The target is a tetratricopeptide repeat protein from the spotted fever group, or possibly one domain of it. The site considered here is a helical surface where leucines and tyrosines lie among charged side chains.

Target sequence: MFNKQPESVANDFEKELAECDKTIKQNPSDADSYIGYGFRLRILGLRFPEKYELALEAYNKAIEFNPNDAKAYFYKGLALDALQEYEEAI

The binder is a nanobody of 117 residues, numbered sequentially along the chain rather than by an antibody convention.

Starting sequence: QVQLVESGGGLVQAGDSLRLSCAASGRTYGISSMGWFRQAPGKERERVASIEYIPEDTDYADSVKGRFTISRDNAKRTLYLQMNTLKPEDTAVYYCAALDSGKTRYWGQGTQVTVSS

Predicted complex (target, then binder):
């Protein structure tokens, strides 16, 4: 697998995000789908920190459709912490 | 909490293209959608194009479909409107707008686009 390059790895994650997007468009009120989307965005945030902002939006959507979901609030907290660490480093 | 600054307007001739930019700053986390609105003299402000962030979805007014393209660069926190095949009827002040997840809407100050025949 030595032929993969950094931009090819980033493109693979963008394809996964497009599949999450498609899944959500098929069932737009499914809070768990937004949590999955936010998880992918948070992982991308390790390399592309602007993705942490999108992760927060995904978790906000999850909370909109299930306001009692403790998982969504917990993951939102992780994304906020990661975003704040990034902003303080630059 | 969010500031929006438009740029790229100007005077052009019918058939020309322009690209508008909208730079977002401040606490931009929590923005759920952005869009472009326009207001011609004597008319009400109308939606031109919008983009929902998650899931990503774009929408256009019928009068601009096929001519205008909305896009964003999340790393630069910038929204774009590519306006092709401009017509005198497109003459207006163009406003960038953002909607947060708490349903607060933020507006830019606007940029003038004037299309002469």
């Amino acid at each position: 697998m030595f032929n993969k390059q950094p931009e090819s790895v980033a493109n693979d994650f963008e394809k996964e995000l497009a599949e999450c997007d498609k899944t959500i468009k098929q069932n737009p009120s499914d809070a768990d789908s937004y949590i999955g989307y936010g998880f992918r965005l948070r992982i991308l945030g390790l390399r592309f920190p602007e993705k942490y902002e999108l992760a927060l939006e995904a978790y906000n959507k999850a909370i909109e459709f299930n306001p009692n979901d403790a998982k969504a609030y917990f993951y939102k907290g992780l994304a906020l912490d990661a975003l704040q660490e990034y902003e303080e480093a630059i | 909490q969010v500031q929006l600054v438009e740029s790229g307007g100007g005077l052009v001739q019918a058939g020309d293209s322009l690209r508008l930019s909208c730079a977002a700053s401040g606490r931009t986390y929590g923005i759920s959608s952005m869009g472009w609105f326009r207001q011609a003299p004597g008319k009400e402000r109308e939606r031109v194009a919008s983009i929902e962030y998650i899931p990503e979805d774009t929408d256009y007014a019928d009068s601009v479909k096929g001519r205008f393209t909305i896009s964003r660069d999340n790393a630069k926190r910038t929204l774009y409107l590519q306006m092709n095949t401009l017509k005198p009827e497109d003459t207006a002040v163009y406003y960038c707008a953002a909607l947060d997840s708490g349903k607060t809407r933020y507006w830019g100050q606007g940029t003038q686009v004037t299309v002469s025949s």

All structures and outcomes here are computed predictions, not measurements. Each candidate is made from the parent sequence, the best design so far, and compared with it.

The first candidate carries G30D/D57I, in CDR1 and CDR2 respectively. The starting nanobody has no reliable placement on the target, so neither original residue has assignable contacts. The prediction is that the pair reduces binding. The candidate cannot be placed either, leaving no structural explanation.

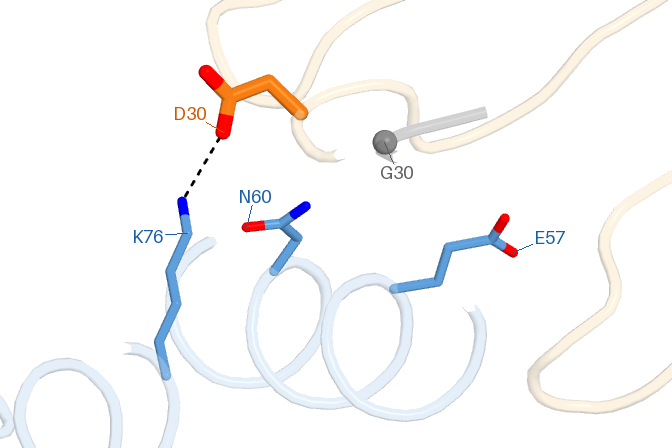
G30D beside target E57, N60 and K76, with the old side chain in gray, the new one in orange and target residues in blue. The close-ups each come from a single predicted structure, whose polar contacts are dashed; the discussion ignores those that don't recur across predictions.

Y53N/S101K replaces a CDR2 ring with a small amide and adds a positive charge to CDR3, again at positions without known partners. Predicted association is disfavored relative to the parent sequence. The binding geometry stays unresolved, and the starting sequence is retained.

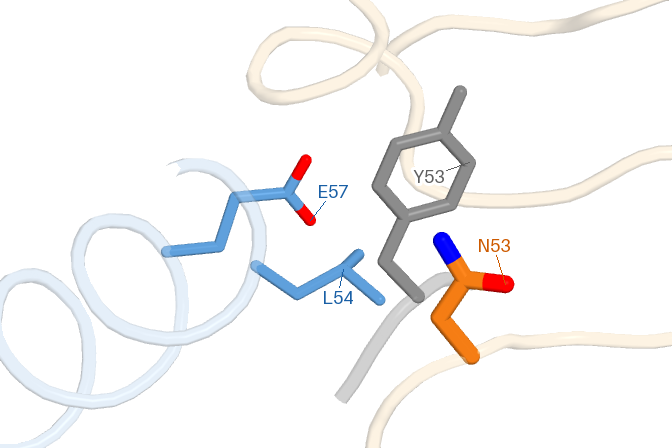
Y53N near target L54 and E57.

E52Q/D57I removes two CDR2 carboxylates whose contacts are likewise unknown. The model indicates a stronger interface, and both mutations are carried forward. A defined complex emerges, in which binder Q52 has no consistent partner and I57 grazes target K25. Such sparse contacts explain little, although shedding negative charge may ease the approach to a glutamate-rich surface.

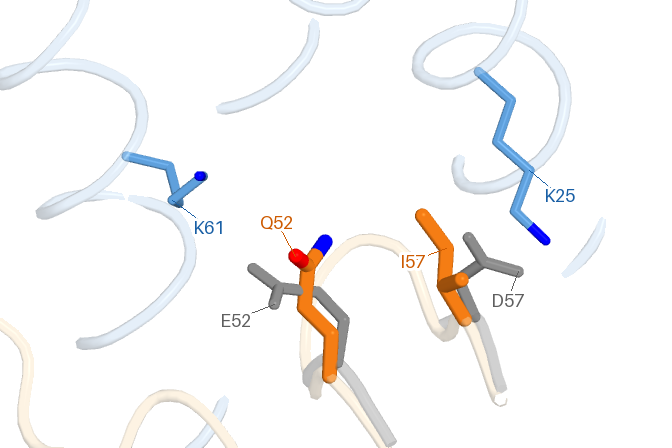
E52Q/D57I with target K25 and K61.

I54R/P55R puts adjacent arginines into CDR2. In the parent sequence, I54 rests against target Y34, Y37, L54, E57 and A58, while P55 lies against target I24, K25 and Y34. When the pair is introduced, the modelled complex is far weaker and loses its defined arrangement. Long, charged side chains probably fit poorly where compact nonpolar ones sat, though either mutation could be responsible.

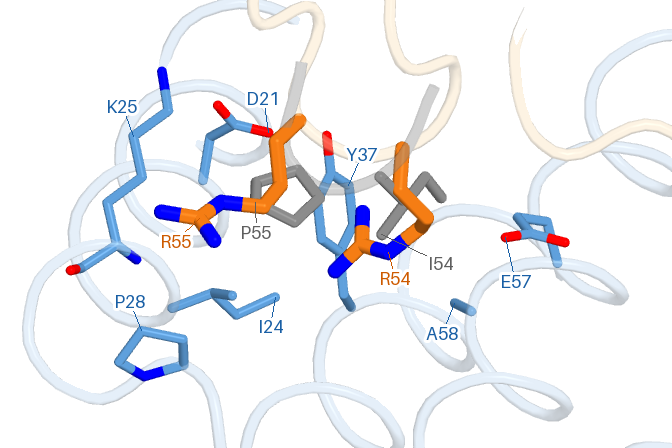
I54R/P55R overlaid on the parent pose, among target I24, K25, Y37, E57 and A58.

Q52R/Y53L/R105I alters CDR2 and CDR3. Of the original residues, only Y53 has a steady partner, target L54. The computed result is greatly reduced binding, with no dependable geometry. Loss of the ring contact cannot be separated from the effects of adding one arginine and removing another.

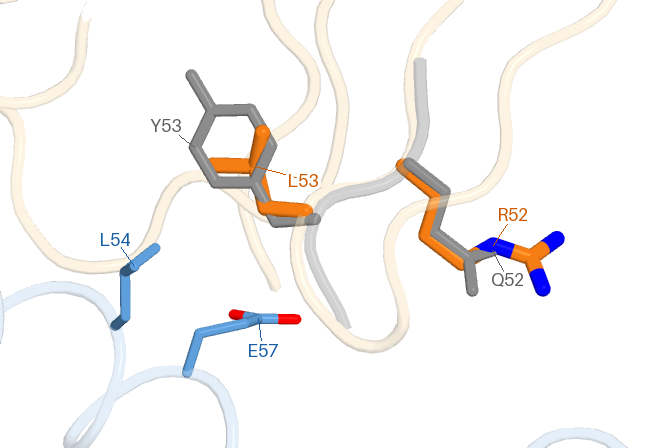
Y53L and Q52R near target L54 and E57.

Y53R/E56G replaces the same tyrosine, together with a CDR2 glutamate linked to target D21 and K25 by backbone hydrogen bonds. Association is predicted to be strongly disfavored, and no new contacts can be assigned. Arginine may be a poor neighbor for target L54, or glycine may make the loop too flexible.

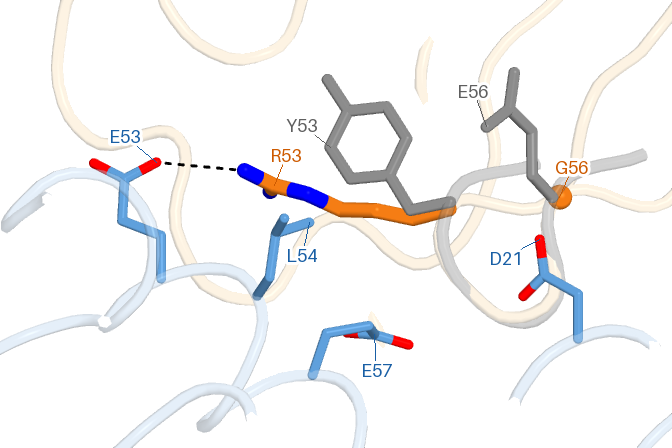
Y53R/E56G with target D21, E53, L54 and E57.

Y29V/G30R/P55Q spans two loops. In CDR1, Y29 lies against target E53, L56, L80 and L83, and G30 skims target E57; in CDR2, P55 meets target I24, K25 and Y34. The model shows a much weaker interface and cannot settle on an orientation. Lost packing at binder position 29 or 55 is a plausible cause, as is crowding at 30.

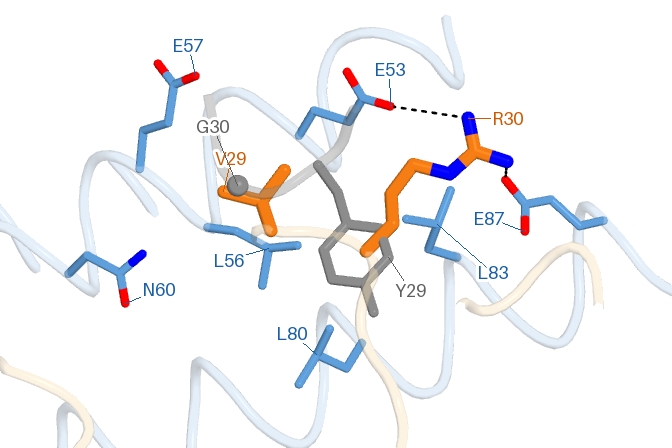
Y29V and G30R amid target E53, L56, E57, L80 and L83.

Y29R/Y53L exchanges two binder tyrosines, the first resting on target E53, L56, L80 and L83, the second on target L54. With these mutations the predicted complex is tighter, and the candidate becomes the parent sequence. Binder R29 forms salt bridges with target E53 and E87, packs against L56 and makes a backbone hydrogen bond to N60. Binder L53 only brushes target L54.

The nanobody also shifts. Its I31 gains a backbone hydrogen bond to target N60, and its S32 settles against target N60 and K61. Hydrogen bonds from binder T28 to target E53 and from binder E56 to target D21 disappear, as does the packing of binder I54 on target Y34. Arginine seems suited to a leucine patch edged with acids, since it offers both a hydrocarbon stem and a charged tip, but its contribution is not isolated from that of Y53L.

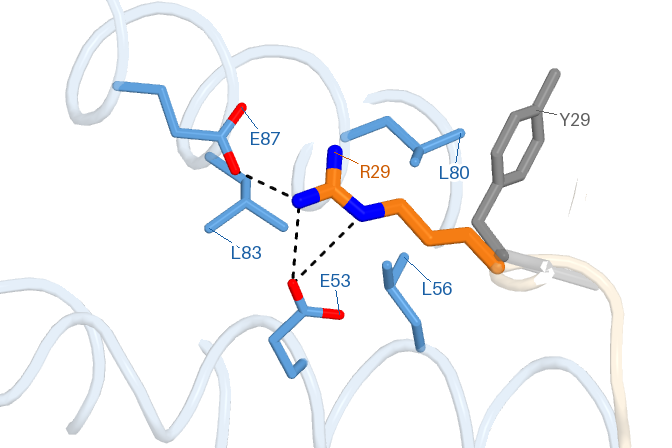
Y29R, with the earlier binder overlaid on the new pose, beside target E53, L56, L80, L83 and E87.

T28V/G30D changes the residues flanking binder R29. T28 has no lasting contact, and G30 lightly touches target N60 and K76. The prediction is a large reduction in binding. V28 now grazes target E53, and D30 grazes target E57 and N60. Binder R29 loses its salt bridge to target E53, and both R29 and I31 lose their backbone hydrogen bonds to target N60. New packing of binder I54, N74 and A75 on target Y34, L54 and E50, respectively, apparently fails to compensate for the disturbed CDR1.

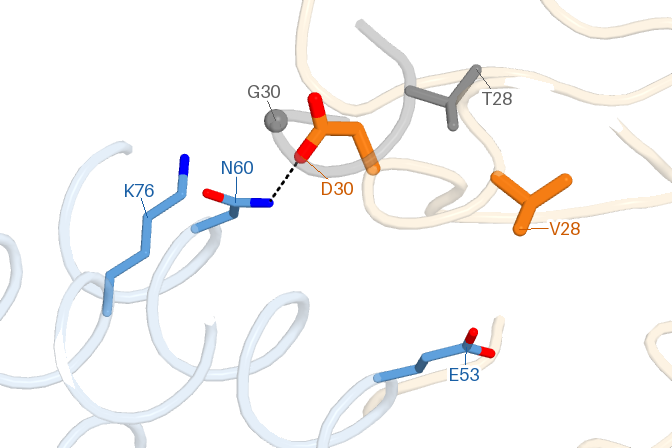
T28V/G30D near target E53, N60 and K76.

G30I/I54T/K103G reaches all three loops. G30 makes only glancing contacts, I54 nestles among target Y37, L41, L54, E57 and A58, and K103 leans on target E64. Computed association is heavily disfavored relative to the parent sequence, and the placement becomes uncertain. A smaller, more polar threonine may fill the space of I54 poorly, although the other mutations could matter as much.

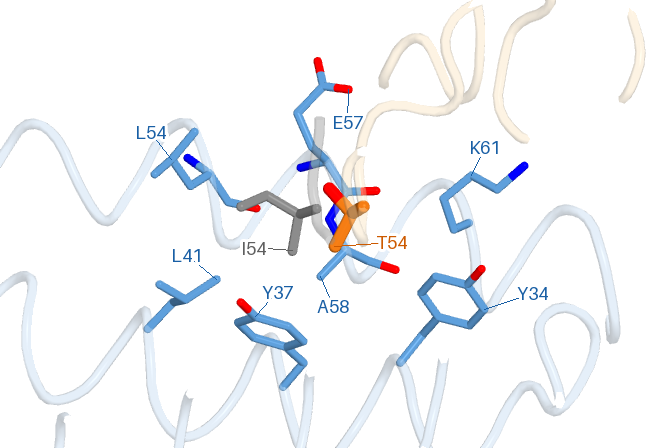
I54T superimposed on the parent pose, surrounded by target Y37, L41, L54, E57 and A58.

S32F/S101G removes two serines. S32, in CDR1, fits against target N60 and K61 and hydrogen bonds to E64; S101, in CDR3, touches target N60 and I63. According to the model, the interface weakens sharply, leaving no trustworthy pose. Phenylalanine cannot supply the serine's side-chain hydrogen bond and may be too bulky here, while glycine may loosen CDR3.

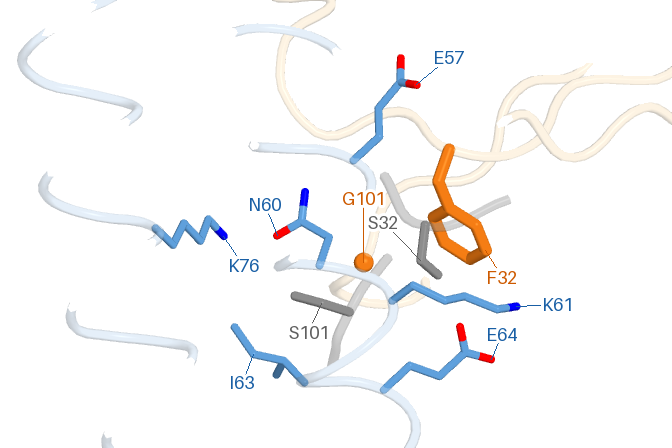
S32F/S101G with target N60, K61, I63 and E64.

T28V/G30D/E56V combines the earlier CDR1 pair with a CDR2 mutation. T28 lacks a steady partner, G30 skims target N60 and K76, and E56 just reaches target K25. When all three are introduced, the modelled complex is tighter, and they pass into the parent sequence. D30 now forms a salt bridge with target K76. V28 remains unengaged, V56 still only grazes target K25, and binder Q52 loses its packing on target Y34.

Because T28V/G30D alone fares much worse, E56V makes the difference in this background, although its own contacts do not show why. One possibility is that removing an acid offsets the charge added at position 30, which could matter against an acidic surface.

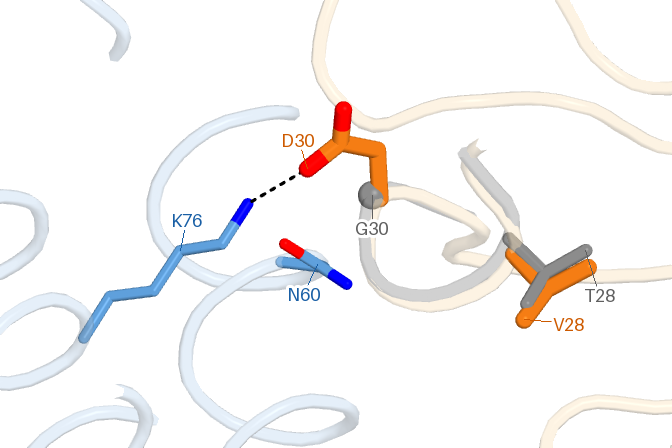
T28V and G30D beside target N60 and K76.

L53I/P55M/S101T changes side-chain shape without changing charge. L53 brushes target L54 and E57, P55 sits against target D21, I24, K25 and Y37, and S101 meets target N60 and I63. Predicted binding falls steeply, and no clear arrangement survives. The proline ring may be needed both to pack and to shape CDR2, but added branching near the backbone at 53 or 101 could also interfere.

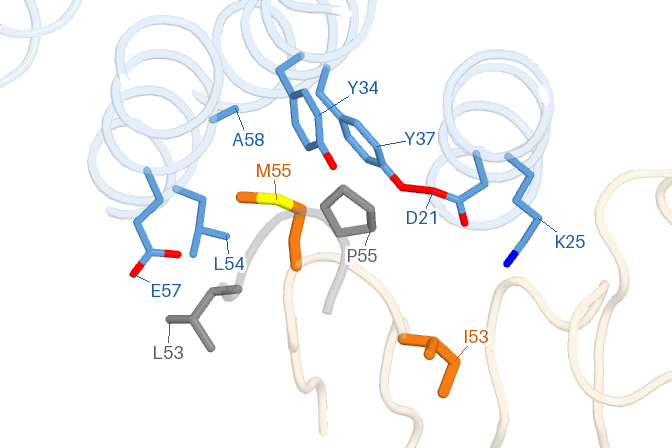
L53I and P55M among target D21, K25, Y37, L54 and E57.

I31Q/V56E makes a CDR1 position polar and restores the CDR2 glutamate. I31 has a backbone hydrogen bond to target N60, and V56 is in marginal contact with target K25. For this binder, predicted association is strongly disfavored, and its contacts cannot be resolved. The result agrees with the earlier poor showing of E56 alongside V28 and D30, though I31Q may contribute.

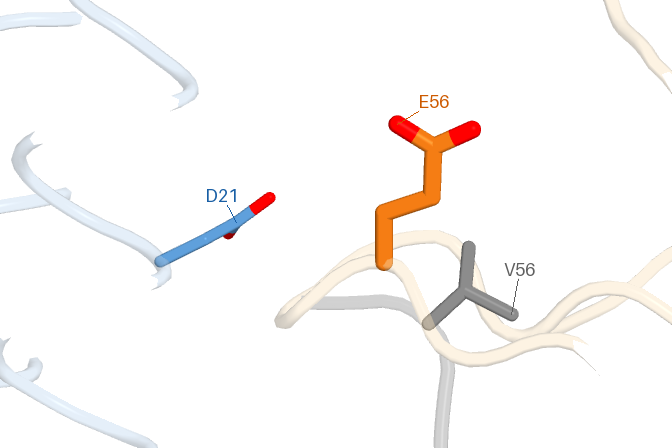
V56E near target D21.

L53F/P55S/L99V alters the closely packed proline and two peripheral residues: L53, which skims target L54 and E57, and L99 in CDR3, which skims target E64. The model gives a far weaker interface with no settled orientation. Serine would offer less nonpolar surface and less backbone restraint than proline, a plausible cause that this combination does not isolate.

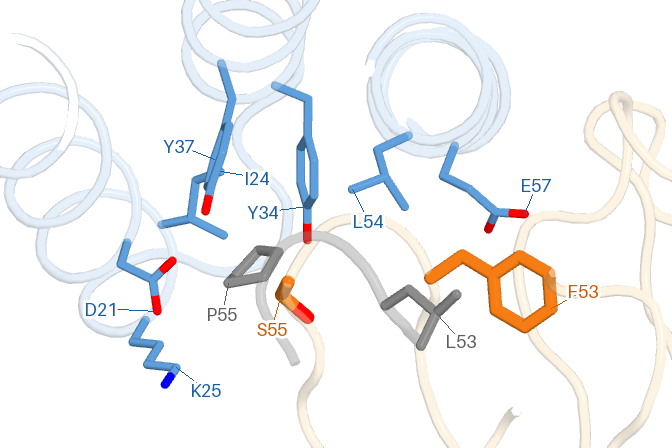
L53F and P55S overlaid on the parent pose, with target D21, I24, K25, Y37 and L54.

D30P/I31N replaces the aspartate paired with target K76 and the isoleucine whose backbone bonds to target N60. With this pair, the complex is expected to be much weaker, and the nanobody cannot be reliably positioned. Proline cannot keep the salt bridge and may bend CDR1, while asparagine may support the loop less well than isoleucine.

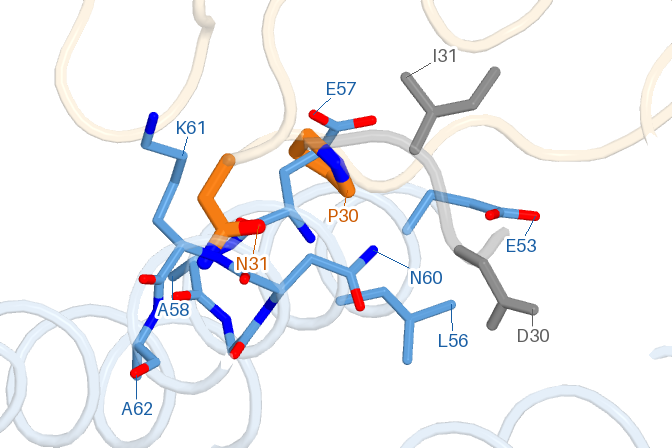
D30P/I31N superimposed on the parent pose, beside target E53, L56, E57, N60 and K61.

The best design overall carries T28V/Y29R/G30D/E52Q/Y53L/E56V/D57I. Its predicted binding is far better than that of the starting nanobody, and its interface is modelled with confidence.

Final sequence: QVQLVESGGGLVQAGDSLRLSCAASGRVRDISSMGWFRQAPGKERERVASIQLIPVITDYADSVKGRFTISRDNAKRTLYLQMNTLKPEDTAVYYCAALDSGKTRYWGQGTQVTVSS

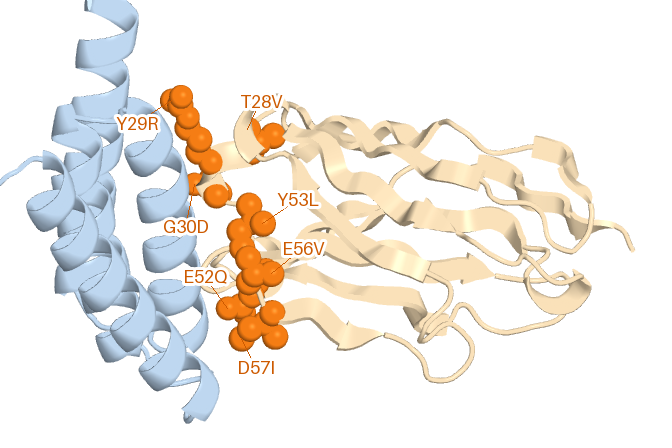
The whole final complex, with the target in pale blue, the binder in pale orange and side chains that differ from the start as orange spheres.

Against this target, the predictions favor compact nonpolar packing surrounded by matched charges. In CDR2, that means isoleucine at 54 against target Y37, L41, L54, E57 and A58, and proline at 55 against target D21, I24, K25 and Y37. Beside them, a neutral glutamine at 52 hydrogen bonds to target Y34 and K61, and isoleucine at 57 rests on target K25.

In CDR1, the favored arrangement has arginine at 29 reaching across target L56 and L80 to E53 and E87, aspartate at 30 pairing with target K76, and a small serine at 32 bonding to target E64. The backbone at 29 and 31 engages target N60. Binder framework residues R72 and R77 add salt bridges to target E57 and E53, respectively, while S101 and K103 of CDR3 cover target N60, I63 and E64.

The predictions disfavor combinations that replace binder I54 or P55, put a bulky ring at 32 or disturb the CDR1 backbone, although each is seen only among several simultaneous mutations. They also caution against judging a salt bridge in isolation: aspartate at binder position 30 is favored only in a design that also has valine in place of glutamate at 56.